User: A tyrosine ends this sequence from a bacterial transposase, just beyond a long helix. How does the minibinder below meet it?

Target: MKKRFTEEQIIPILKEAEAGLPVKELCRKYNISDATFYTWRKKYGGLEVSEARRLKALEEENARLKKLLAESMLDTEALKAALNRKY

Starting binder: SEEISEEIDALQEQMLAQLAEDTAEFMRRFNEMLAAIASGEYSVAEIRDMRQEYAAFRRASRRVSLGYIRRIEQLAALQAALQ

Computed backbone of the complex, before any changes:
């Protein structure tokens, strides 16, 4: 399984790069790919841990909202199908 | 009997009207929550509360629809028994 990093682990790594540590050395140190590091920088660059926590929490709520809408539409279709019974 | 058939038709029409109204309300609440997230003006707890209210509305709407179906099934069974 791939190792998972939390925002609390990612942001200090990005701050090490901002402090001047070479990205190549950081990737080796933390055993991550260059692509993973630049994905992190794009998403979390310039954020403090509390801001990253807020971003993650809002993304989770957004995903749950999309799921609820989809489920509501499926419920509506199922209920309409129940009305097609012969009387 | 003709009276039972008329009642079933009325309940079906009422249920379809309720489903249409609730679907519009689902869309309205969904768009409101998206706007709230995009505004940056609400806490995570407030967004979560809005989502929970949406889920409660969905549950209540489903219960009403199932009530219509149950009543229709009862009338259909009565009509079949009278044949």
């Amino acid at each position: 399984m791939k190792k998972r990093f939390t925002e609390e682990q990612i942001i200090p790594i990005l701050k090490e790069a901002e402090a001047g540590l070479p990205v190549k050395e950081l990737c080796r140190k933390y055993n991550i790919s260059d692509a993973t590091f630049y994905t992190w920088r794009k998403k979390y660059g310039g954020l403090e841990v509390s801001e990253a926590r807020r971003l993650k929490a809002l993304e989770e709520e957004n995903a749950r909202l999309k799921k609820l809408l989809a489920e509501s539409m499926l419920d509506t279709e199922a209920l309409k199908a129940a009305l097609n019974r012969k009387y | 009997s003709e009276e039972i058939s008329e009642e079933i038709d009325a309940l079906q029409e009422q249920m379809l009207a309720q489903l249409a109204e609730d679907t519009a309300e689902f869309m309205r609440r969904f768009n409101e929550m998206l706007a709230a997230i995009a505004s940056g003006e609400y806490s995570v707890a407030e967004i979560r509360d809005m989502r929970q209210e949406y889920a409660a509305f969905r549950r209540a709407s489903r219960r009403v629809s199932l009530g219509y179906i149950r009543r229709i099934e009862q009338l259909a069974a009565l009509q079949a028994a009278l044949q």

Advisor: Binder I8, I72 and A76 gather around that tyrosine, Y87, while the binder's two helices follow the target's L83, L79, L68 and L65 toward E61. All structures and binding outcomes here are computed estimates, and none has been measured.

User: What happens with binder substitutions S43E, V44Y and R58L?

Advisor: Predicted binding is reduced. Originally, loop residue S43 grazes target R54, V44 touches target A57 and L58, and R58 forms salt bridges with target E71 and D75. The candidate cannot be placed reliably, and no substitution can be singled out.

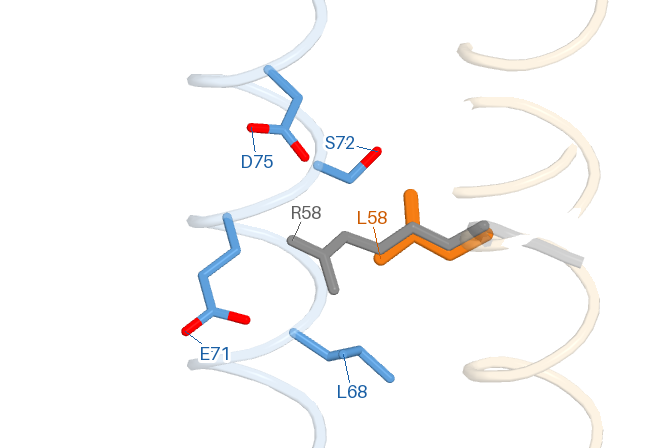
R58L near target L68, E71, S72 and D75, with the old side chain gray, the new orange and target residues blue. The close-ups each come from a single predicted structure, whose polar contacts are dashed; the text goes by what most predictions agree on, which may be fewer bonds.

User: And R58H alone?

Advisor: It is a poorer predicted binder, with an uncertain pose. The shorter, mostly neutral histidine probably cannot replace those salt bridges from the second helix.

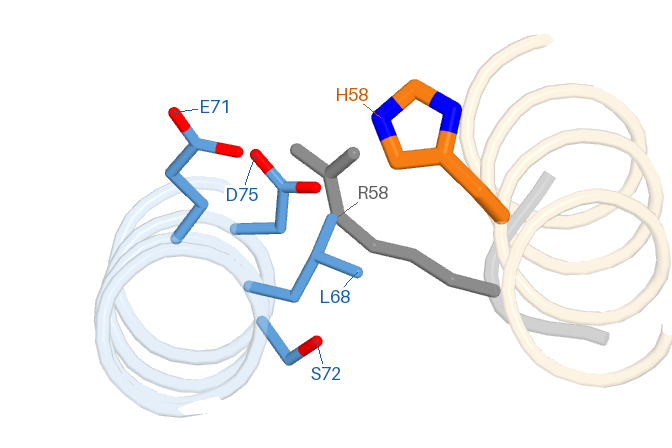
R58H, overlaid on the earlier pose, near target L68, E71, S72 and D75.

User: What about Q12K, in the first helix?

Advisor: Predicted binding is essentially unchanged. Glutamine hydrogen-bonds to the backbone of target L83. Lysine loses that bond but rests against target L83 and Y87, while binder I8 leaves Y87, perhaps an even trade.

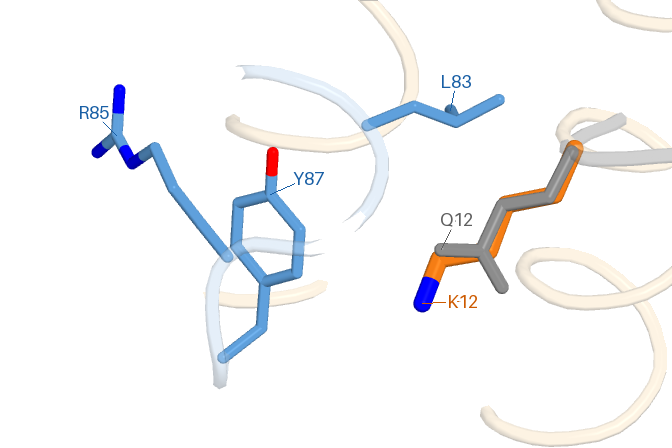
Q12K beside target L83, R85 and Y87.

User: How does M15G fare?

Advisor: It is a far better predicted binder and becomes the working design. Methionine lies against target L79 and L83, whereas glycine hardly reaches L83. However, binder Q12 gains a hydrogen bond to target R85's backbone, and binder L16 reaches target K80 and N84. Removing bulk may let the first helix settle closer.

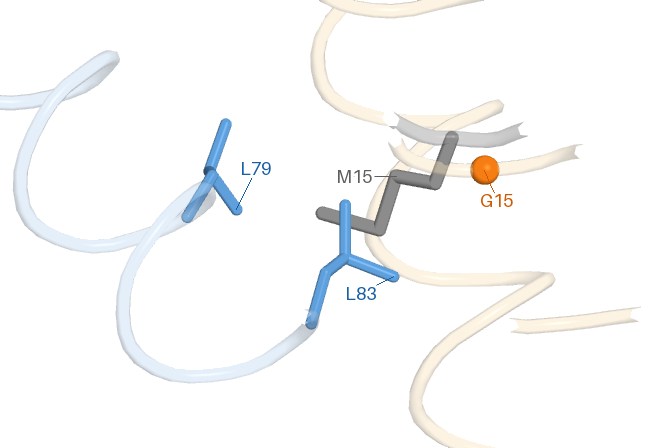
M15G beside target L79 and L83.

User: Suppose I8M, L16F and L19F are added to that helix?

Advisor: Predicted binding is greatly reduced. Positions 8 and 19 keep their partners, but 16 loses target L83, and distant contacts with target R54 and E61 disappear. The rings might shift the binder, though the substitutions' effects cannot be separated.

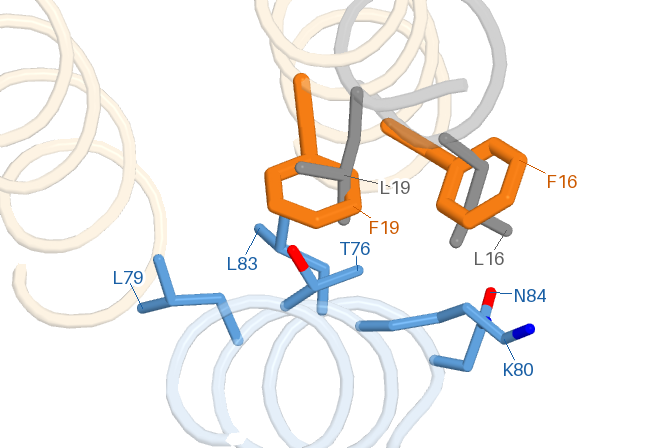
L19F and L16F near target T76, L79, K80, L83 and N84.

User: What does R58H do with G15 present?

Advisor: It leaves predicted binding about the same. Here arginine hydrogen-bonds to target T76 and the backbone of S72, with no salt bridges to lose. Histidine's bond to target D75 plausibly compensates. The working design keeps arginine.

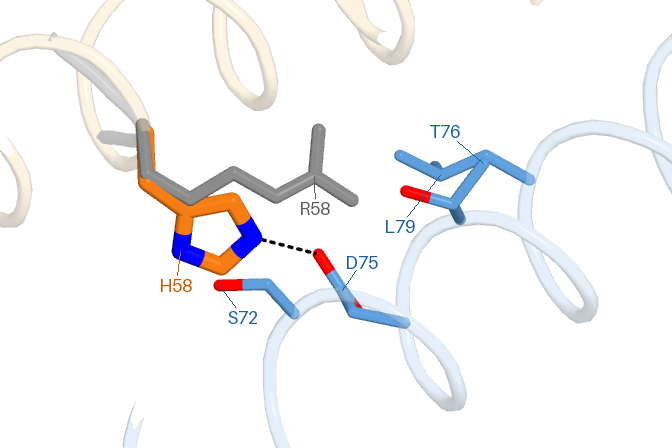
R58H near target S72, D75, T76 and L79.

User: And I69A, in the second helix?

Advisor: This candidate is a poorer predicted binder. Isoleucine covers target A82 and L83, while alanine only brushes L83, probably leaving that hydrophobic patch underfilled.

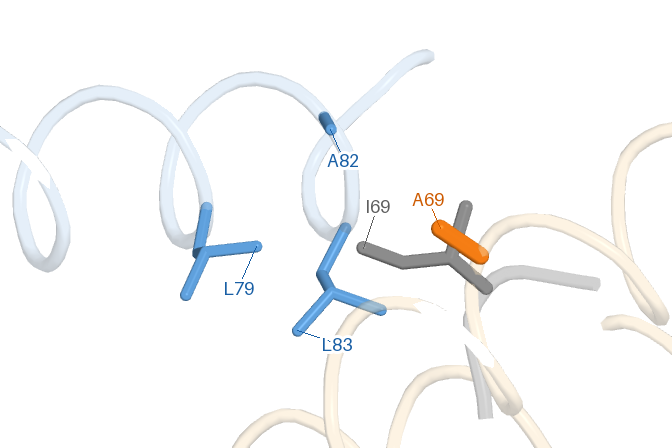
I69A beside target L79, A82 and L83.

User: What comes of Q12F?

Advisor: Predicted binding is sharply reduced, and no dependable pose emerges. Phenylalanine cannot reproduce glutamine's hydrogen bonds to the target backbone at L83 and R85. Since lysine is tolerated in the starting design, the ring's bulk may matter too.

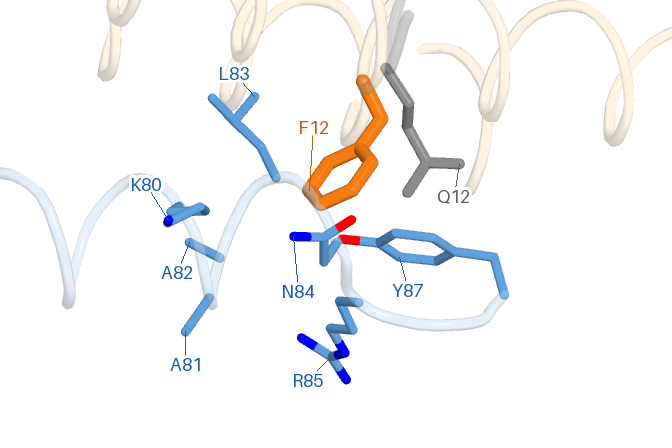
Q12F, overlaid on the earlier pose, near target K80 through R85 and Y87.

User: How about Q12R, L16Y and R48S together?

Advisor: They make a poorer predicted binder. Arginine retains glutamine's backbone bonds but approaches the like-charged target K86. Tyrosine loses leucine's contact with target L83, and serine gives up the salt bridge to target E61. Any of these could contribute.

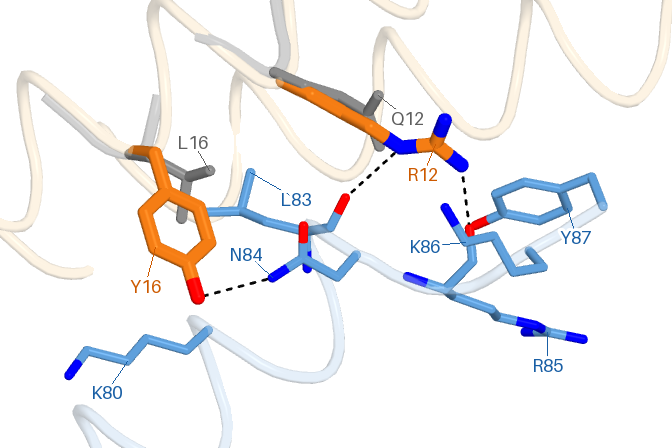
Q12R and L16Y near target K80 and L83 through Y87.

User: Does E41I, in the binder's loop, matter?

Advisor: Predicted binding holds roughly steady, so E41 stays. Neither side chain has a lasting target contact, which probably explains it.

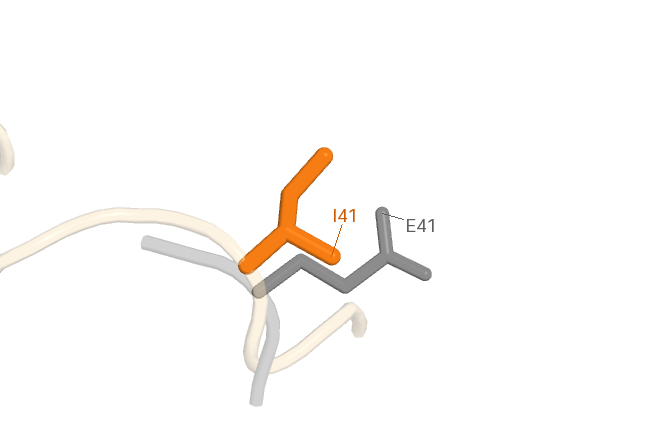
E41I, with no target residue close enough to draw.

User: What about I72Q?

Advisor: It is a much poorer predicted binder, lacking a reliable placement. From the second helix, isoleucine presses against target Y87, and polar glutamine likely suits that aromatic ring less well.

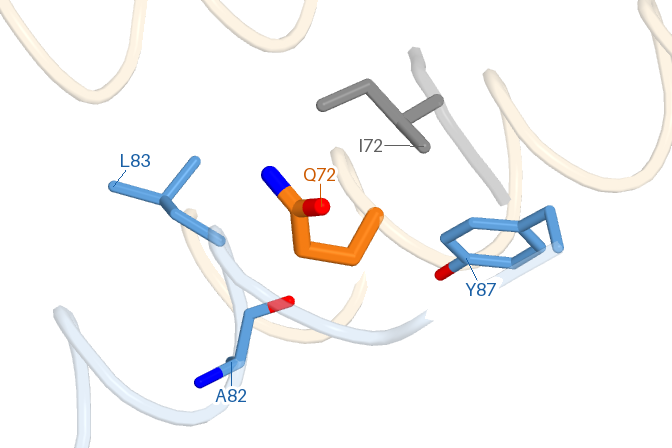
I72Q, overlaid on the earlier pose, near target A82, L83 and Y87.

User: And reversing a charge with R51E?

Advisor: Predicted binding is about unchanged. This second-helix arginine pairs with target E61 but sits near positive R64. Glutamate instead meets a like charge in E61, while touching target L65 and L68. Each charge seems a compromise here.

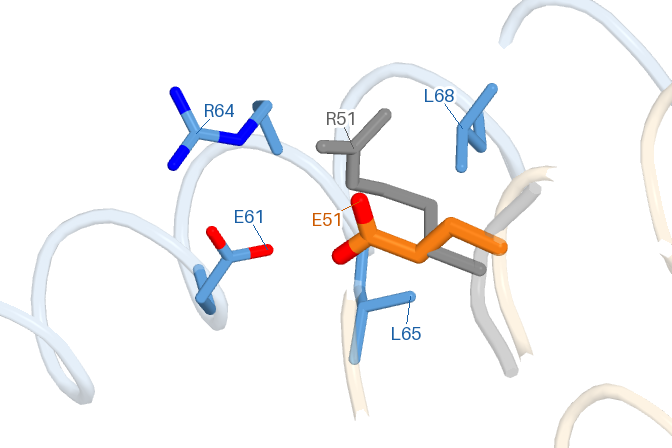
R51E near target E61, R64, L65 and L68.

User: What if F26K, R51M and S65L come together?

Advisor: Predicted binding is greatly reduced. Beforehand, binder F26 contacts target S72, R51 pairs with target E61, and S65 meets target L79. Burying lysine or crowding in leucine could be costly, but without a trustworthy pose the cause stays open.

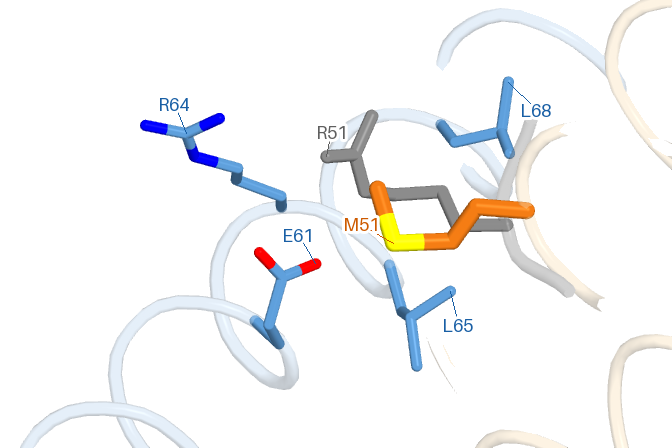
R51M, overlaid on the earlier pose, near target E61, R64, L65 and L68.

User: How does R51N compare?

Advisor: It is a comparable predicted binder. Asparagine replaces the salt bridge with hydrogen bonds to target E61 and its backbone, again suggesting that positive charge is dispensable here. The working design still carries only M15G.

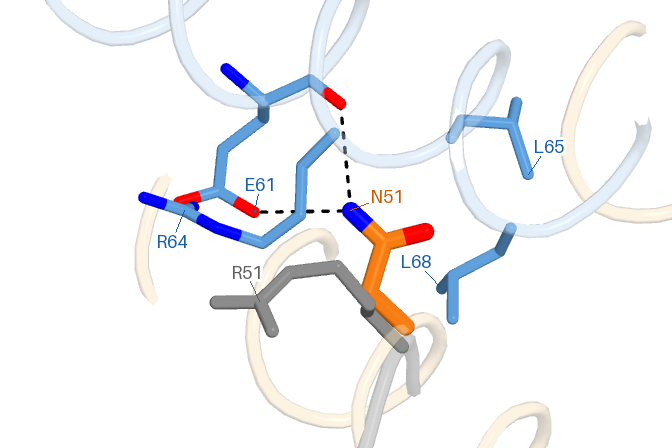
R51N near target E61, R64, L65 and L68.

User: And I8F?

Advisor: The candidate is a far poorer predicted binder. Isoleucine nestles against target Y87, where a rigid phenyl ring may not fit, although the new pose is too uncertain to confirm that.

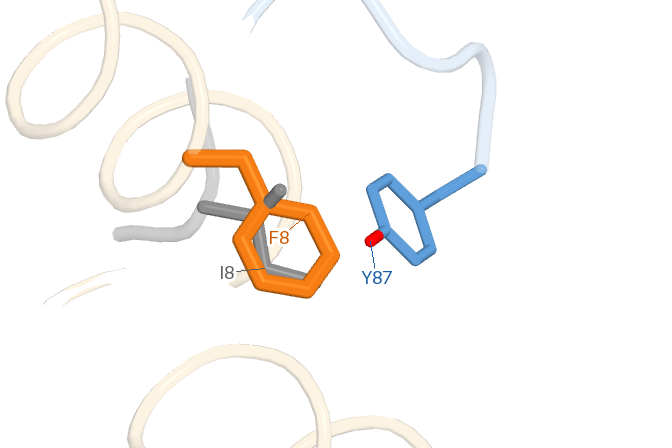
I8F, overlaid on the earlier pose, beside target Y87.

User: What do M33I, L34Q and Y68L do?

Advisor: Predicted binding is improved, and all three enter the working design. In the first helix, isoleucine preserves methionine's contact with target L65. Position 34, previously unengaged, now touches L65 and hydrogen-bonds to target N62. In the second helix, position 68 loses a faint contact with target L83. Glutamine's bond is a plausible contributor, but no candidate isolates it.

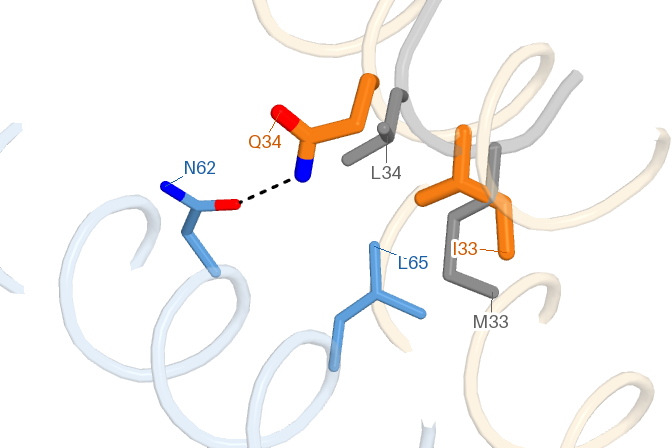
L34Q and M33I beside target N62 and L65.

User: What about R58H on this background?

Advisor: It gives a better predicted binder and is carried forward. Histidine stays against target S72, leaves E71, and exchanges a salt bridge with D75 for a hydrogen bond. Binder Y54 gains a hydrogen bond to target S72 and contact with L69, while binder M27 reaches target M73. The smaller side chain may help its neighbours settle in this setting.

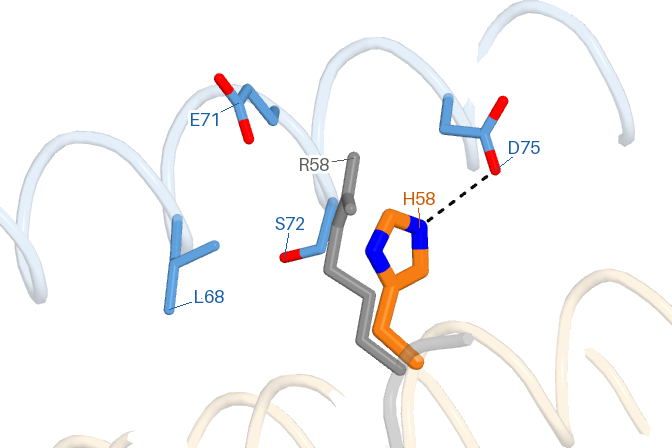
R58H near target L68, E71, S72 and D75.

User: And L19M, I37L and Y54R?

Advisor: Predicted binding is steeply reduced, with no convincing pose. In the working design, L19 lies against target T76, L79 and K80, I37 meets target N62, and Y54 covers target L68, L69 and S72. Arginine may suit those leucines badly, but the other substitutions could share the blame.

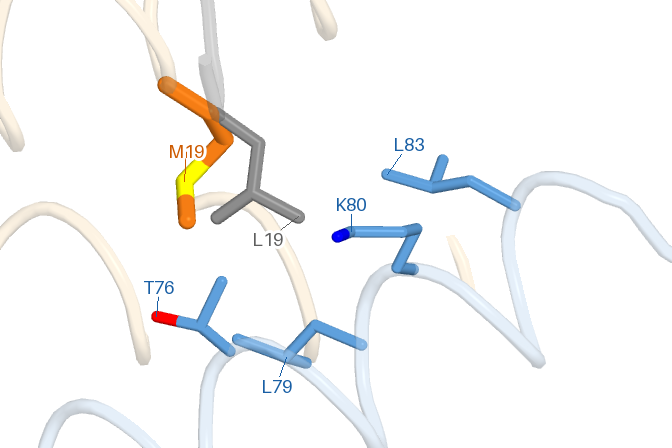
L19M, overlaid on the earlier pose, near target T76, L79, K80 and L83.

User: Which design is best overall?

Advisor: The one carrying M15G, M33I, L34Q, R58H and Y68L, a far better predicted binder than the start, with a confidently modelled interface.

Final binder: SEEISEEIDALQEQGLAQLAEDTAEFMRRFNEIQAAIASGEYSVAEIRDMRQEYAAFHRASRRVSLGLIRRIEQLAALQAALQ

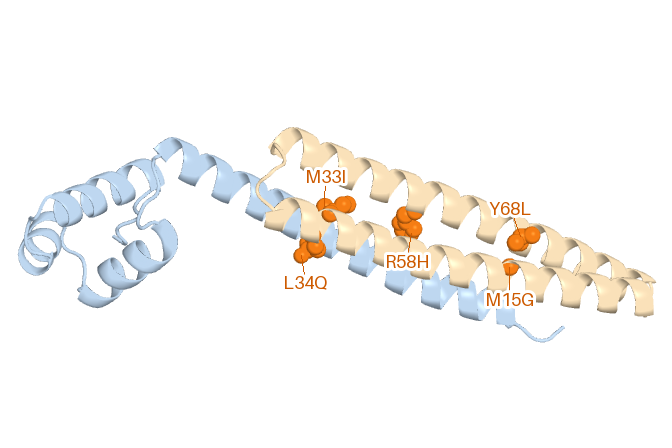
The final complex, with the target pale blue, the binder pale orange and side chains that differ from the start as orange spheres.

User: So what does this target want from a binder?

Advisor: The predictions favor isoleucines at binder positions 8 and 72 around target Y87, and at 69 against target A82 and L83. Nearby, they favor tiny glycine at binder position 15 and a hydrogen-bond donor such as glutamine at 12 for the target backbone.

Along the target helix, the best model uses binder L16, L19, F26, F30 and Y54 for hydrophobic packing, with Q34, R48 and H58 as polar partners for target N62, E61 and D75, respectively. Of these, only position 58 is varied alone, and histidine's predicted benefit depends on the surrounding design. Binder positions 41 and 51 tolerate the single substitutions tried.

The predictions argue against phenylalanine at binder position 8 or 12, methionine's bulk at 15, shrinking 69 to alanine, and polar glutamine at 72.